# Side-chain preferences of a minibinder against a BLUF domain protein

The target was a protein containing a BLUF domain, a flavin-based blue-light sensor. Its binding site combined an arginine-bearing loop, one face of a helix and a neighbouring strand. All structures were computed, and changes in binding reflect how a structure prediction model rated each interface rather than any measurement.

Target sequence: MIYQLLYTSRSLFPRRHPSDVDIMTKALDRNLILGVTGCLLREEGGFCQVLEGARSTVRGLFEEIRQDSRHFSVVERVNRHVTERMFPRWSMAYGTLSMEDRAYLARLYAGEGRNLSVAFARVQRIAGAA

Starting minibinder, 82 residues: GVRELLRELRGIFGSENAVWDFLIAYVMAYLSARGKSDRLRSLGEAADEEDLKRKIAEELRRMTPEDIERIKEAAVKKAASQ

Co-folded model of the target and the binder:
């Protein structure tokens, strides 16, 4: 079983600040070592992220991310257990999140059940398009 | 080269900030997809926004003409979907 966590956060820095790249590179190195895969989607005010792997590992990483000074307002949106990874070849895939997709996802976060699974599918599609 | 690409992207997006928002994201995704962790790390070591732009320009200069054409195509698609 693979644990998947989708969460959002806000950035202290604008999109052109090097902090984004630093976040990405640290995630690539860390995720490879820990057997975690996922994606990082940047939008104007923050991030939408998926982490997948062993539950205890992903939960620990999420807590570390909540402590990171480069972003704030970290909100767990959805989690689930699945049999297959969404990003099996990616320590961290990178992409951007349009305002339209951000608004769409925000509506899904307010829903239940099927909407939560659709949120994961939409994120996978957005990250894969990159 | 890179100066011509920047002019063309400015025409597509209409602002310098939008151009660099796009280019930084594109190069990060490009290097990530190719497993270039060391080069991504070098970008993350930039001192400020201007240093990051300079490093991004260096990465663009390493790309093939085919890669540069893909950037232009992606920019047109991005602008059309906005």
């Amino acid at each position: 079983m693979i644990y998947q966590l989708l969460y959002t956060s806000r950035s202290l820095f604008p999109r052109r600040h090097p902090s984004d790249v630093d976040i990405m590179t640290k995630a690539l190195d860390r995720n490879l070592i820990l057997g975690v895969t996922g994606c990082l989607l940047r939008e104007e005010g923050g991030f939408c992220q998926v982490l997948e792997g062993a539950r205890s590992t992903v939960r620990g990483l999420f807590e570390e991310i909540r402590q990171d000074s480069r972003h704030f307002s970290v909100v767990e949106r959805v989690n689930r257990h699945v049999t297959e990874r969404m990003f099996p070849r990616w320590s961290m895939a990178y992409g951007t999140l349009s305002m339209e997709d951000r608004a769409y996802l925000a509506r899904l976060y307010a829903g239940e059940g099927r909407n939560l699974s659709v949120a994961f599918a939409r994120v996978q599609r957005i990250a894969g398009a990159a | 080269g890179v100066r011509e690409l920047l002019r063309e992207l400015r025409g597509i997006f209409g602002s310098e900030n939008a151009v660099w928002d796009f280019l930084i994201a594109y190069v990060m995704a490009y290097l990530s997809a190719r497993g270039k962790s060391d080069r991504l790390r070098s970008l993350g070591e930039a001192a400020d926004e201007e240093d990051l732009k300079r490093k991004i320009a260096e990465e663009l200069r390493r790309m093939t003409p085919e890669d540069i054409e893909r950037i232009k195509e992606a920019a047109v698609k991005k602008a059309a979907s906005q």

Initially, binder D21 and E49 paired with the target's loop arginines, binder M28 lay between the target's helix and strand, and binder R41 reached target D29. Each mutant was made from, and compared with, the current lead, meaning the best design so far. Edits always name binder residues and were carried forward only where stated.

## 1. M28E and E49R

M28 rested against target V21, M24 and Y94, while E49 formed a salt bridge with target R16. The mutant came out far behind in the prediction and could not be placed reliably. A carboxylate among nonpolar groups, or an arginine facing R16, could have been responsible.

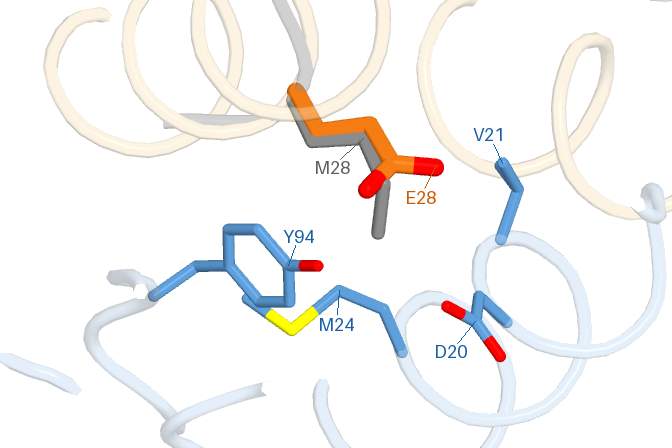
M28E overlaid on the lead's pose near target V21, M24 and Y94, with the old side chain gray, the new orange and target residues blue. The close-ups each come from a single predicted structure, whose polar contacts are dashed; only those that persist from model to model count as bonds in the text.

## 2. D21E, I24Y and R41T

D21 paired with target R15 and R16, I24 touched R16, and R41 paired with target D29. These edits were predicted to weaken binding greatly. No dependable complex emerged, perhaps through crowding at the arginines or loss of the D29 pairing.

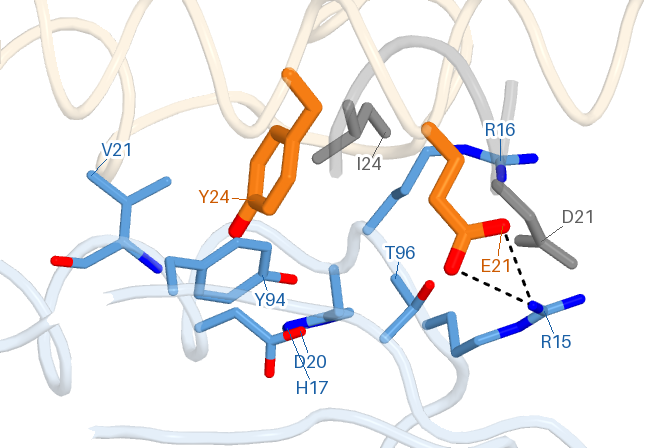
I24Y and D21E beside target R15 and R16.

## 3. N17D and S32A

N17 touched target R16, and S32 hydrogen-bonded to the target's M92 backbone. Predicted binding was essentially unchanged, and neither edit was kept. D17 added a salt bridge to R16, while A32 traded the hydrogen bond for contact with target L28, so gains and losses may have balanced.

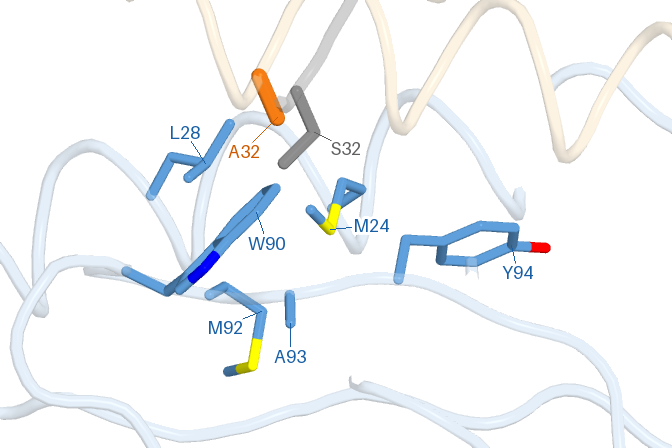
S32A near target L28 and M92.

## 4. S32A, S37M and K77R

S32 bonded to the target's M92 backbone, S37 grazed target D29, and K77 had no consistent partner. This was a better predicted binder and became the current lead. A32 and M37 both met target L28, while R77 stayed unengaged. Nonpolar cover for the leucine plausibly helped, although no edit was isolated.

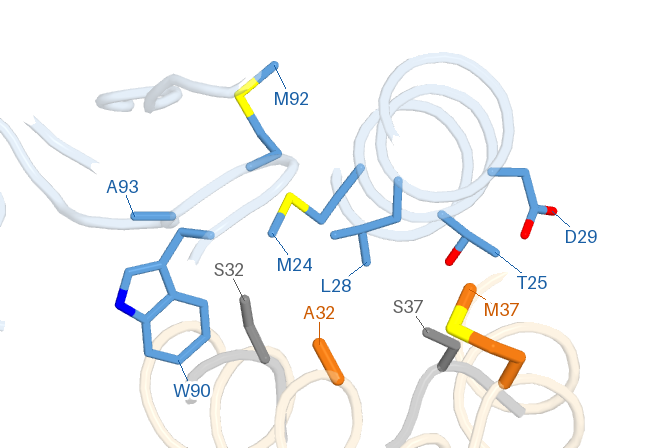
S32A and S37M around target L28, D29 and M92.

## 5. A29V

A29 only brushed target W90. Valine was expected to enhance affinity and was kept. It lightly touched target W90 and Y94, while binder L40 gained contact with target V21 and T25. The larger side chain may have adjusted how the binder sat.

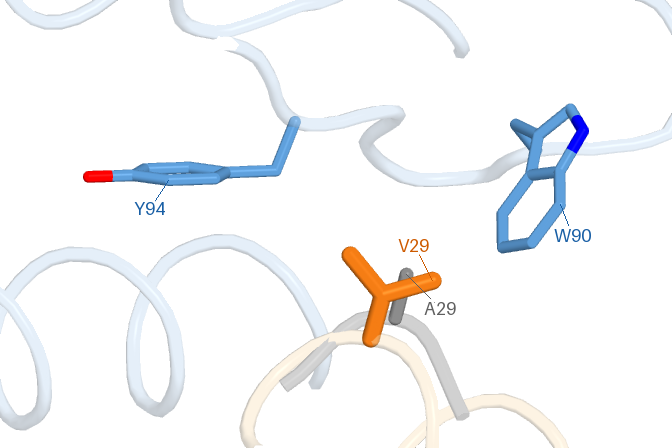
A29V beside target W90 and Y94.

## 6. V29W, A33M and L40N

V29 skimmed target W90 and Y94, A33 skimmed W90, and L40 covered target V21 and T25. A much poorer predicted binder resulted. W29 met W90, M33 had no lasting partner, and N40 kept only T25. Other contacts with target R15, R16 and T96 were lost, suggesting that added bulk or reduced nonpolar cover had shifted the binder.

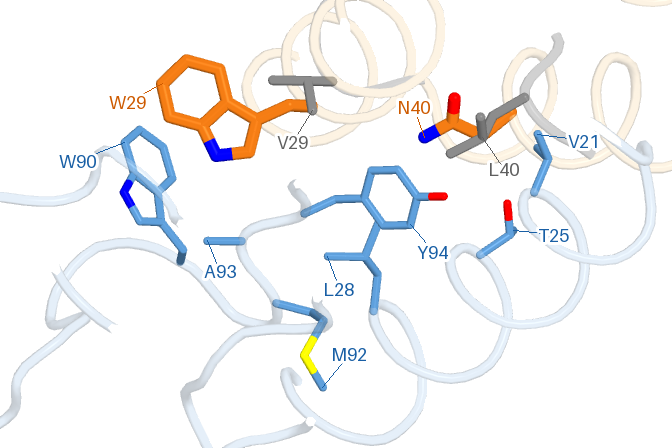
L40N and V29W near target V21, T25 and W90.

## 7. M28P and R41S

M28 contacted target V21, M24 and Y94, while R41 touched target T25 and paired with D29. In the prediction, this pair fell far behind. P28 retained only M24, and S41 lost the salt bridge. Proline may also have distorted the binder's second helix.

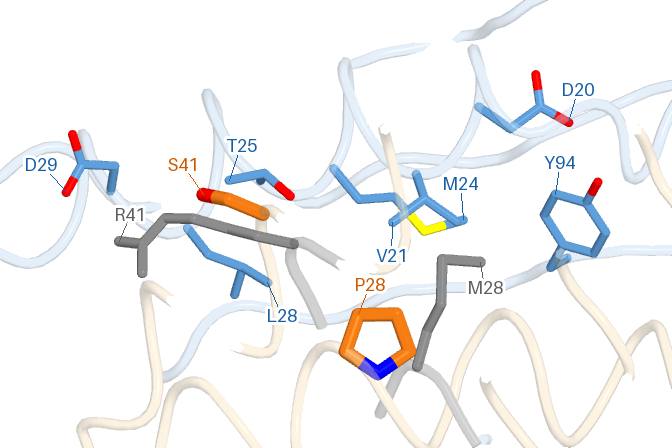
M28P and R41S facing target M24, T25, D29 and Y94.

## 8. E49P

E49 lay against target R16 in a salt bridge. The mutant came out level in the prediction and was not adopted. P49 touched target H17 and P18 instead, implying that the salt bridge was replaceable. Proline is often tolerated near the start of a helix, as this position was.

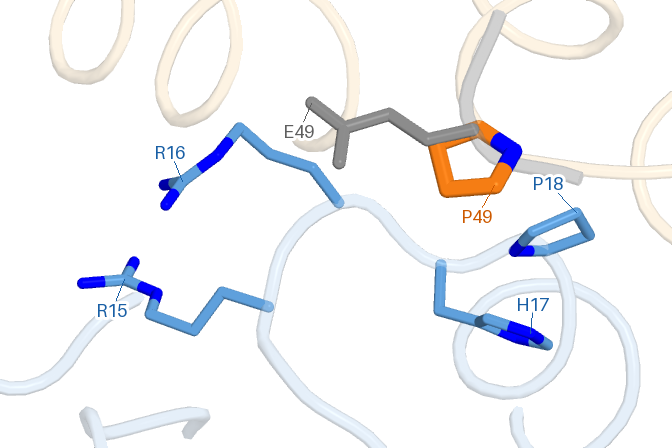
E49P beside target R16, H17 and P18.

## 9. E49R

The same glutamate, partner to target R16, became arginine. This edit alone was predicted to weaken binding sharply, leaving no reliable binding mode. Since proline had removed the negative charge harmlessly, repulsion from the target's arginines, or crowding, was the likelier cause.

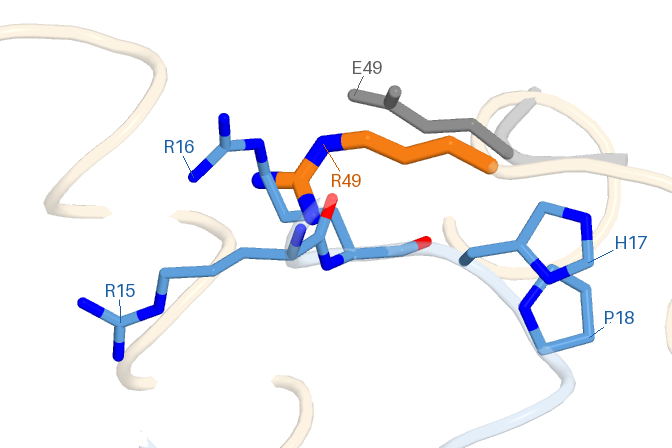
E49R overlaid on the lead's pose near target R15 and R16.

## 10. M28T, A32M and L52D

M28 met target V21, M24 and Y94, A32 grazed target L28, and L52 covered target P18 and V21. The combination was expected to reduce affinity greatly. Its placement was uncertain, but making two hydrophobic contacts polar probably carried a cost, and M32 may have been too large.

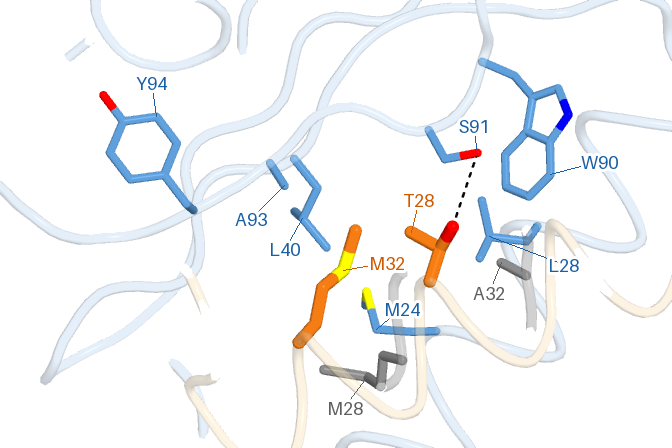
M28T and A32M near target M24, L28 and Y94.

## 11. D21Y, V29I and L52D

D21 bridged target R15 and R16, V29 brushed target W90 and Y94, and L52 contacted target P18 and V21. The mutant was a far poorer predicted binder, without a trustworthy docked structure. Removing an acid from the arginines and adding one against nonpolar residues were both plausible causes.

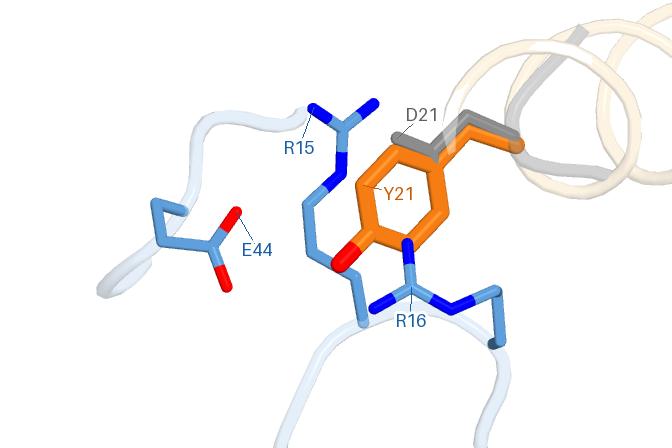
D21Y overlaid on the lead's pose beside target R15 and R16.

## 12. W20Y, D21W, V29L and D48Y

W20 leaned on target R16, and D21 paired with both loop arginines. V29 lightly touched target W90 and Y94, as D48 did target P18. The prediction put this mutant far behind and left its position unresolved. Replacing D21's charge with a bulky ring may have contributed.

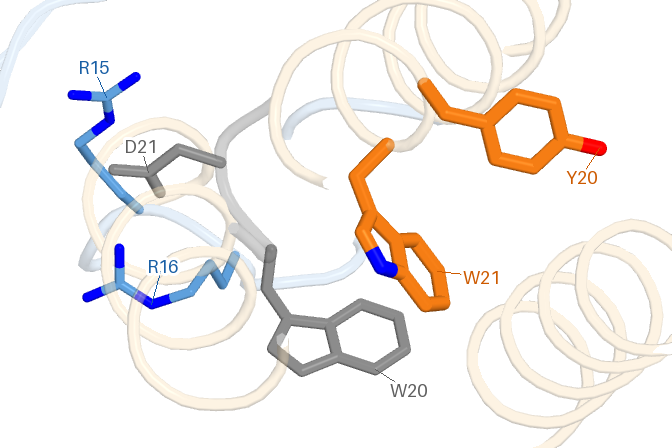
D21W and W20Y overlaid on the lead's pose at target R15 and R16.

## 13. N17D, M37R, D38E and A57V

N17 touched target R16 and M37 touched target L28, whereas D38 and A57 had no regular partners. Together the edits were expected to reduce affinity. D17 and R37 nevertheless added salt bridges to target R16 and D29, respectively, so the contacts did not explain the decline.

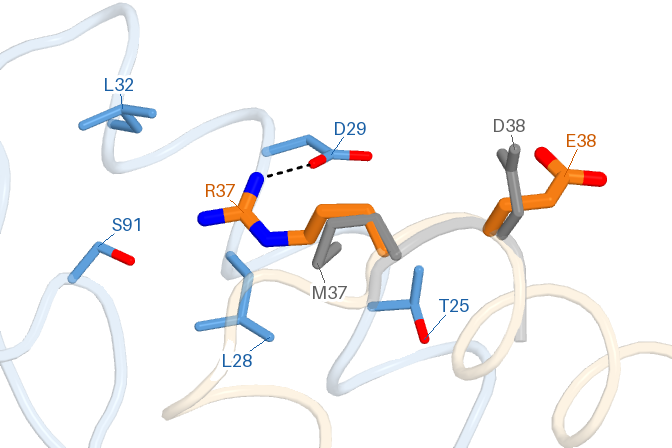
M37R and D38E near target L28 and D29.

## 14. N17S and W20F

Both original residues lay against target R16. Replacing them was predicted to weaken binding substantially. F20 kept its contact, but S17 scarcely reached the arginine. The smaller side chains may have enclosed R16 less fully, although the contacts changed little for so large an effect.

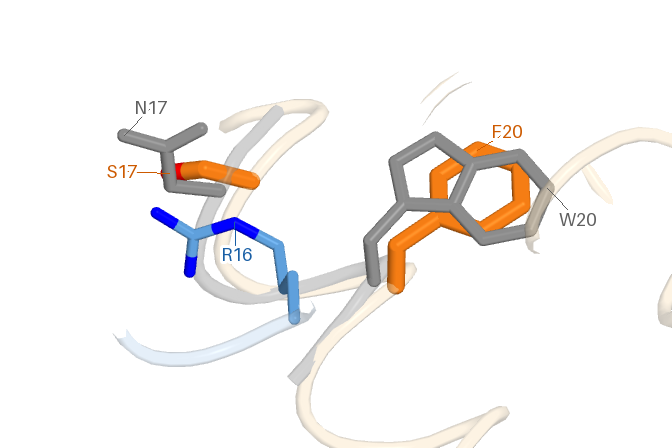
W20F and N17S around target R16.

## 15. N17D and M28H

N17 bordered target R16, and M28 sat among target V21, M24 and Y94. This mutant came out far behind in the prediction, with no convincing arrangement of the chains. N17D had been tolerated alongside S32A, making the polar histidine in a hydrophobic patch the stronger suspect.

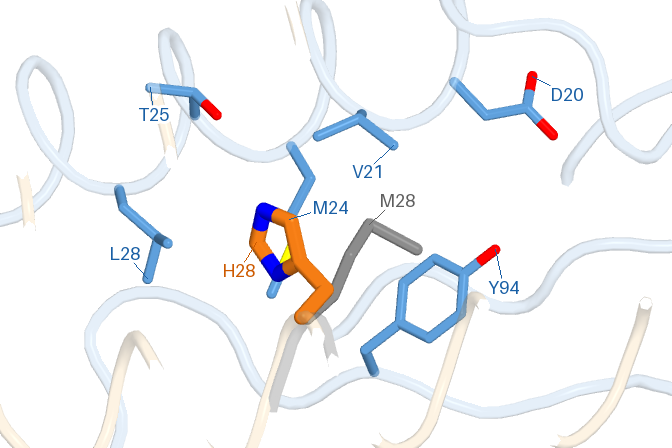
M28H overlaid on the lead's pose among target V21, M24 and Y94.

## 16. M28F and V29N

M28 contacted target V21, M24 and Y94, while V29 just reached target W90 and Y94. The pair was predicted to strengthen binding and entered the current lead. F28 additionally touched target T25 and L28, and N29 settled against both aromatics, hydrogen-bonding to the Y94 backbone. Either gain could have outweighed the contacts lost by binder L40 and R41.

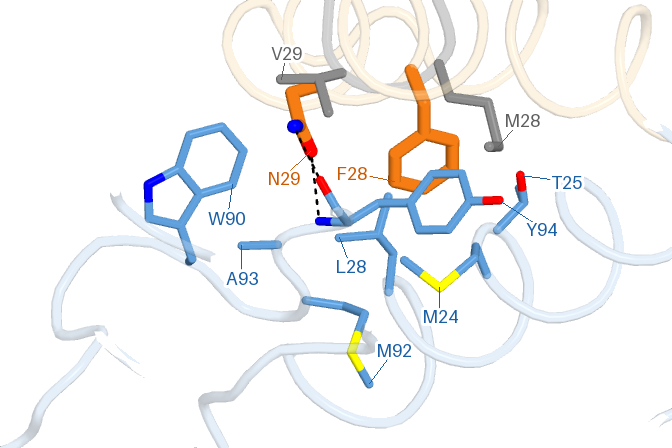
M28F and V29N against target M24, L28, W90 and Y94.

## 17. A25W and F28Y

A25 touched target Y94, and F28 spanned target V21, M24, T25, L28 and Y94. The result was a poorer predicted binder. W25 reached target G95 and A130, and both new residues hydrogen-bonded to the target backbone, but Y28 lost V21, T25 and L28. The new bonds apparently did not repay the lost helix packing.

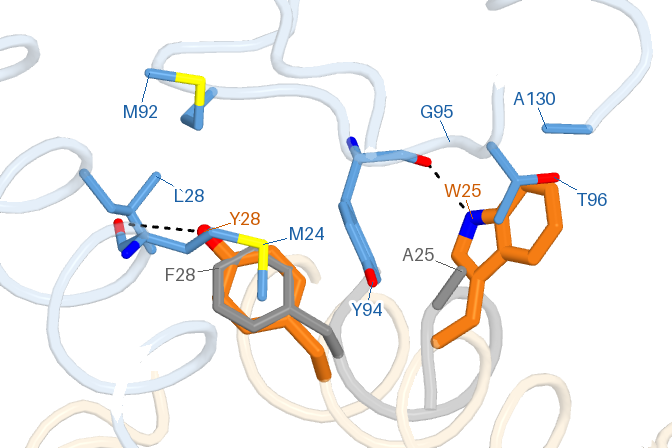
F28Y and A25W near target M24, Y94, G95 and A130.

## 18. R41W, L43F and L52F

R41 paired with target D29, while L52 contacted target P18 and V21, which L43 only skimmed. These edits were expected to reduce affinity severely. W41 hydrogen-bonded to target T25, F43 met V21, and F52 extended to target R16 and H17. However, the salt bridge vanished and binder F28 and L40 left T25, suggesting that the rings disturbed the fit.

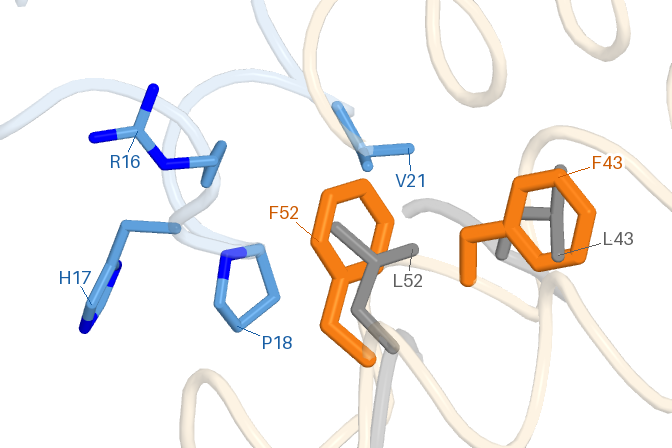
L52F and L43F beside target R16, H17, P18 and V21.

## 19. R10E, F28I, E49S and R77K

F28 stretched from the target helix to Y94, E49 paired with target R16, and neither R10 nor R77 engaged the target consistently. The mutant came out ahead in the prediction and became the current lead. I28 held target V21, M24 and Y94, S49 hydrogen-bonded to the R16 backbone, and E10 and K77 remained unengaged. Binder M37 and R41 replaced L40 against target T25, and binder L43 met V21. This repacking may have helped, but the edits' contributions could not be separated.

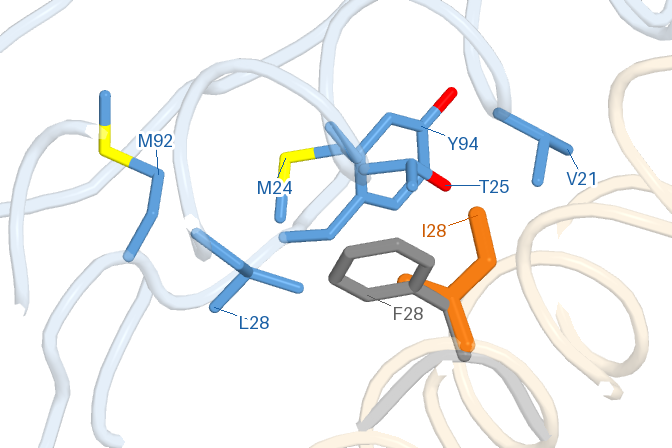
F28I among target V21, M24 and Y94.

## What the target wants from a binder

Mutant 19 was the best design overall and a far better predicted binder than the start, from which it differed by R10E, M28I, A29N, S32A, S37M and E49S. Its interface was modelled with confidence.

Final sequence: GVRELLRELEGIFGSENAVWDFLIAYVINYLAARGKMDRLRSLGEAADSEDLKRKIAEELRRMTPEDIERIKEAAVKKAASQ

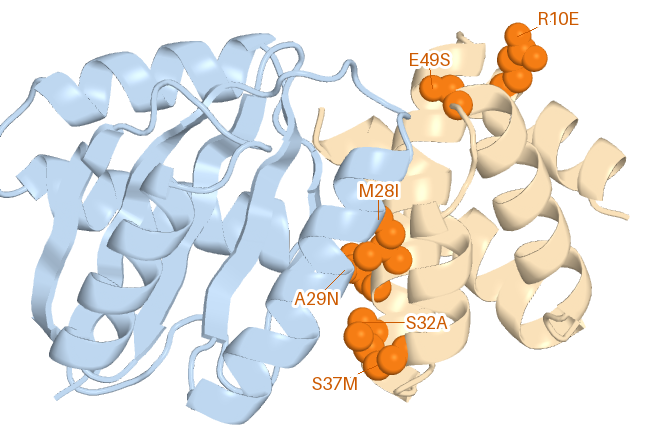
The final complex, with the target pale blue, the binder pale orange and side chains differing from the start as orange spheres.

At the target's R15 and R16, the predictions favored an acidic binder D21, with N17, W20 and I24 surrounding R16. Binder position 49 accepted glutamate, proline or serine, but not arginine.

Against target V21, M24 and Y94, they favored a hydrophobic methionine, phenylalanine or isoleucine at binder position 28. At binder position 29, valine outperformed alanine, and the best designs used asparagine to reach the target's strand backbone. Along the target helix, those designs placed nonpolar A32 and M37 on target L28, L43 and L52 on target V21, and a positive R41 opposite target D29.

The predictions argued against polar residues or proline at binder position 28, aspartate at 52, replacement of D21 or R41, smaller residues at 17 and 20 together, and tryptophan at 25 or 29. Most of these preferences were inferred from combined edits and remain tentative. Extra salt bridges and hydrogen bonds did not reliably improve predicted binding.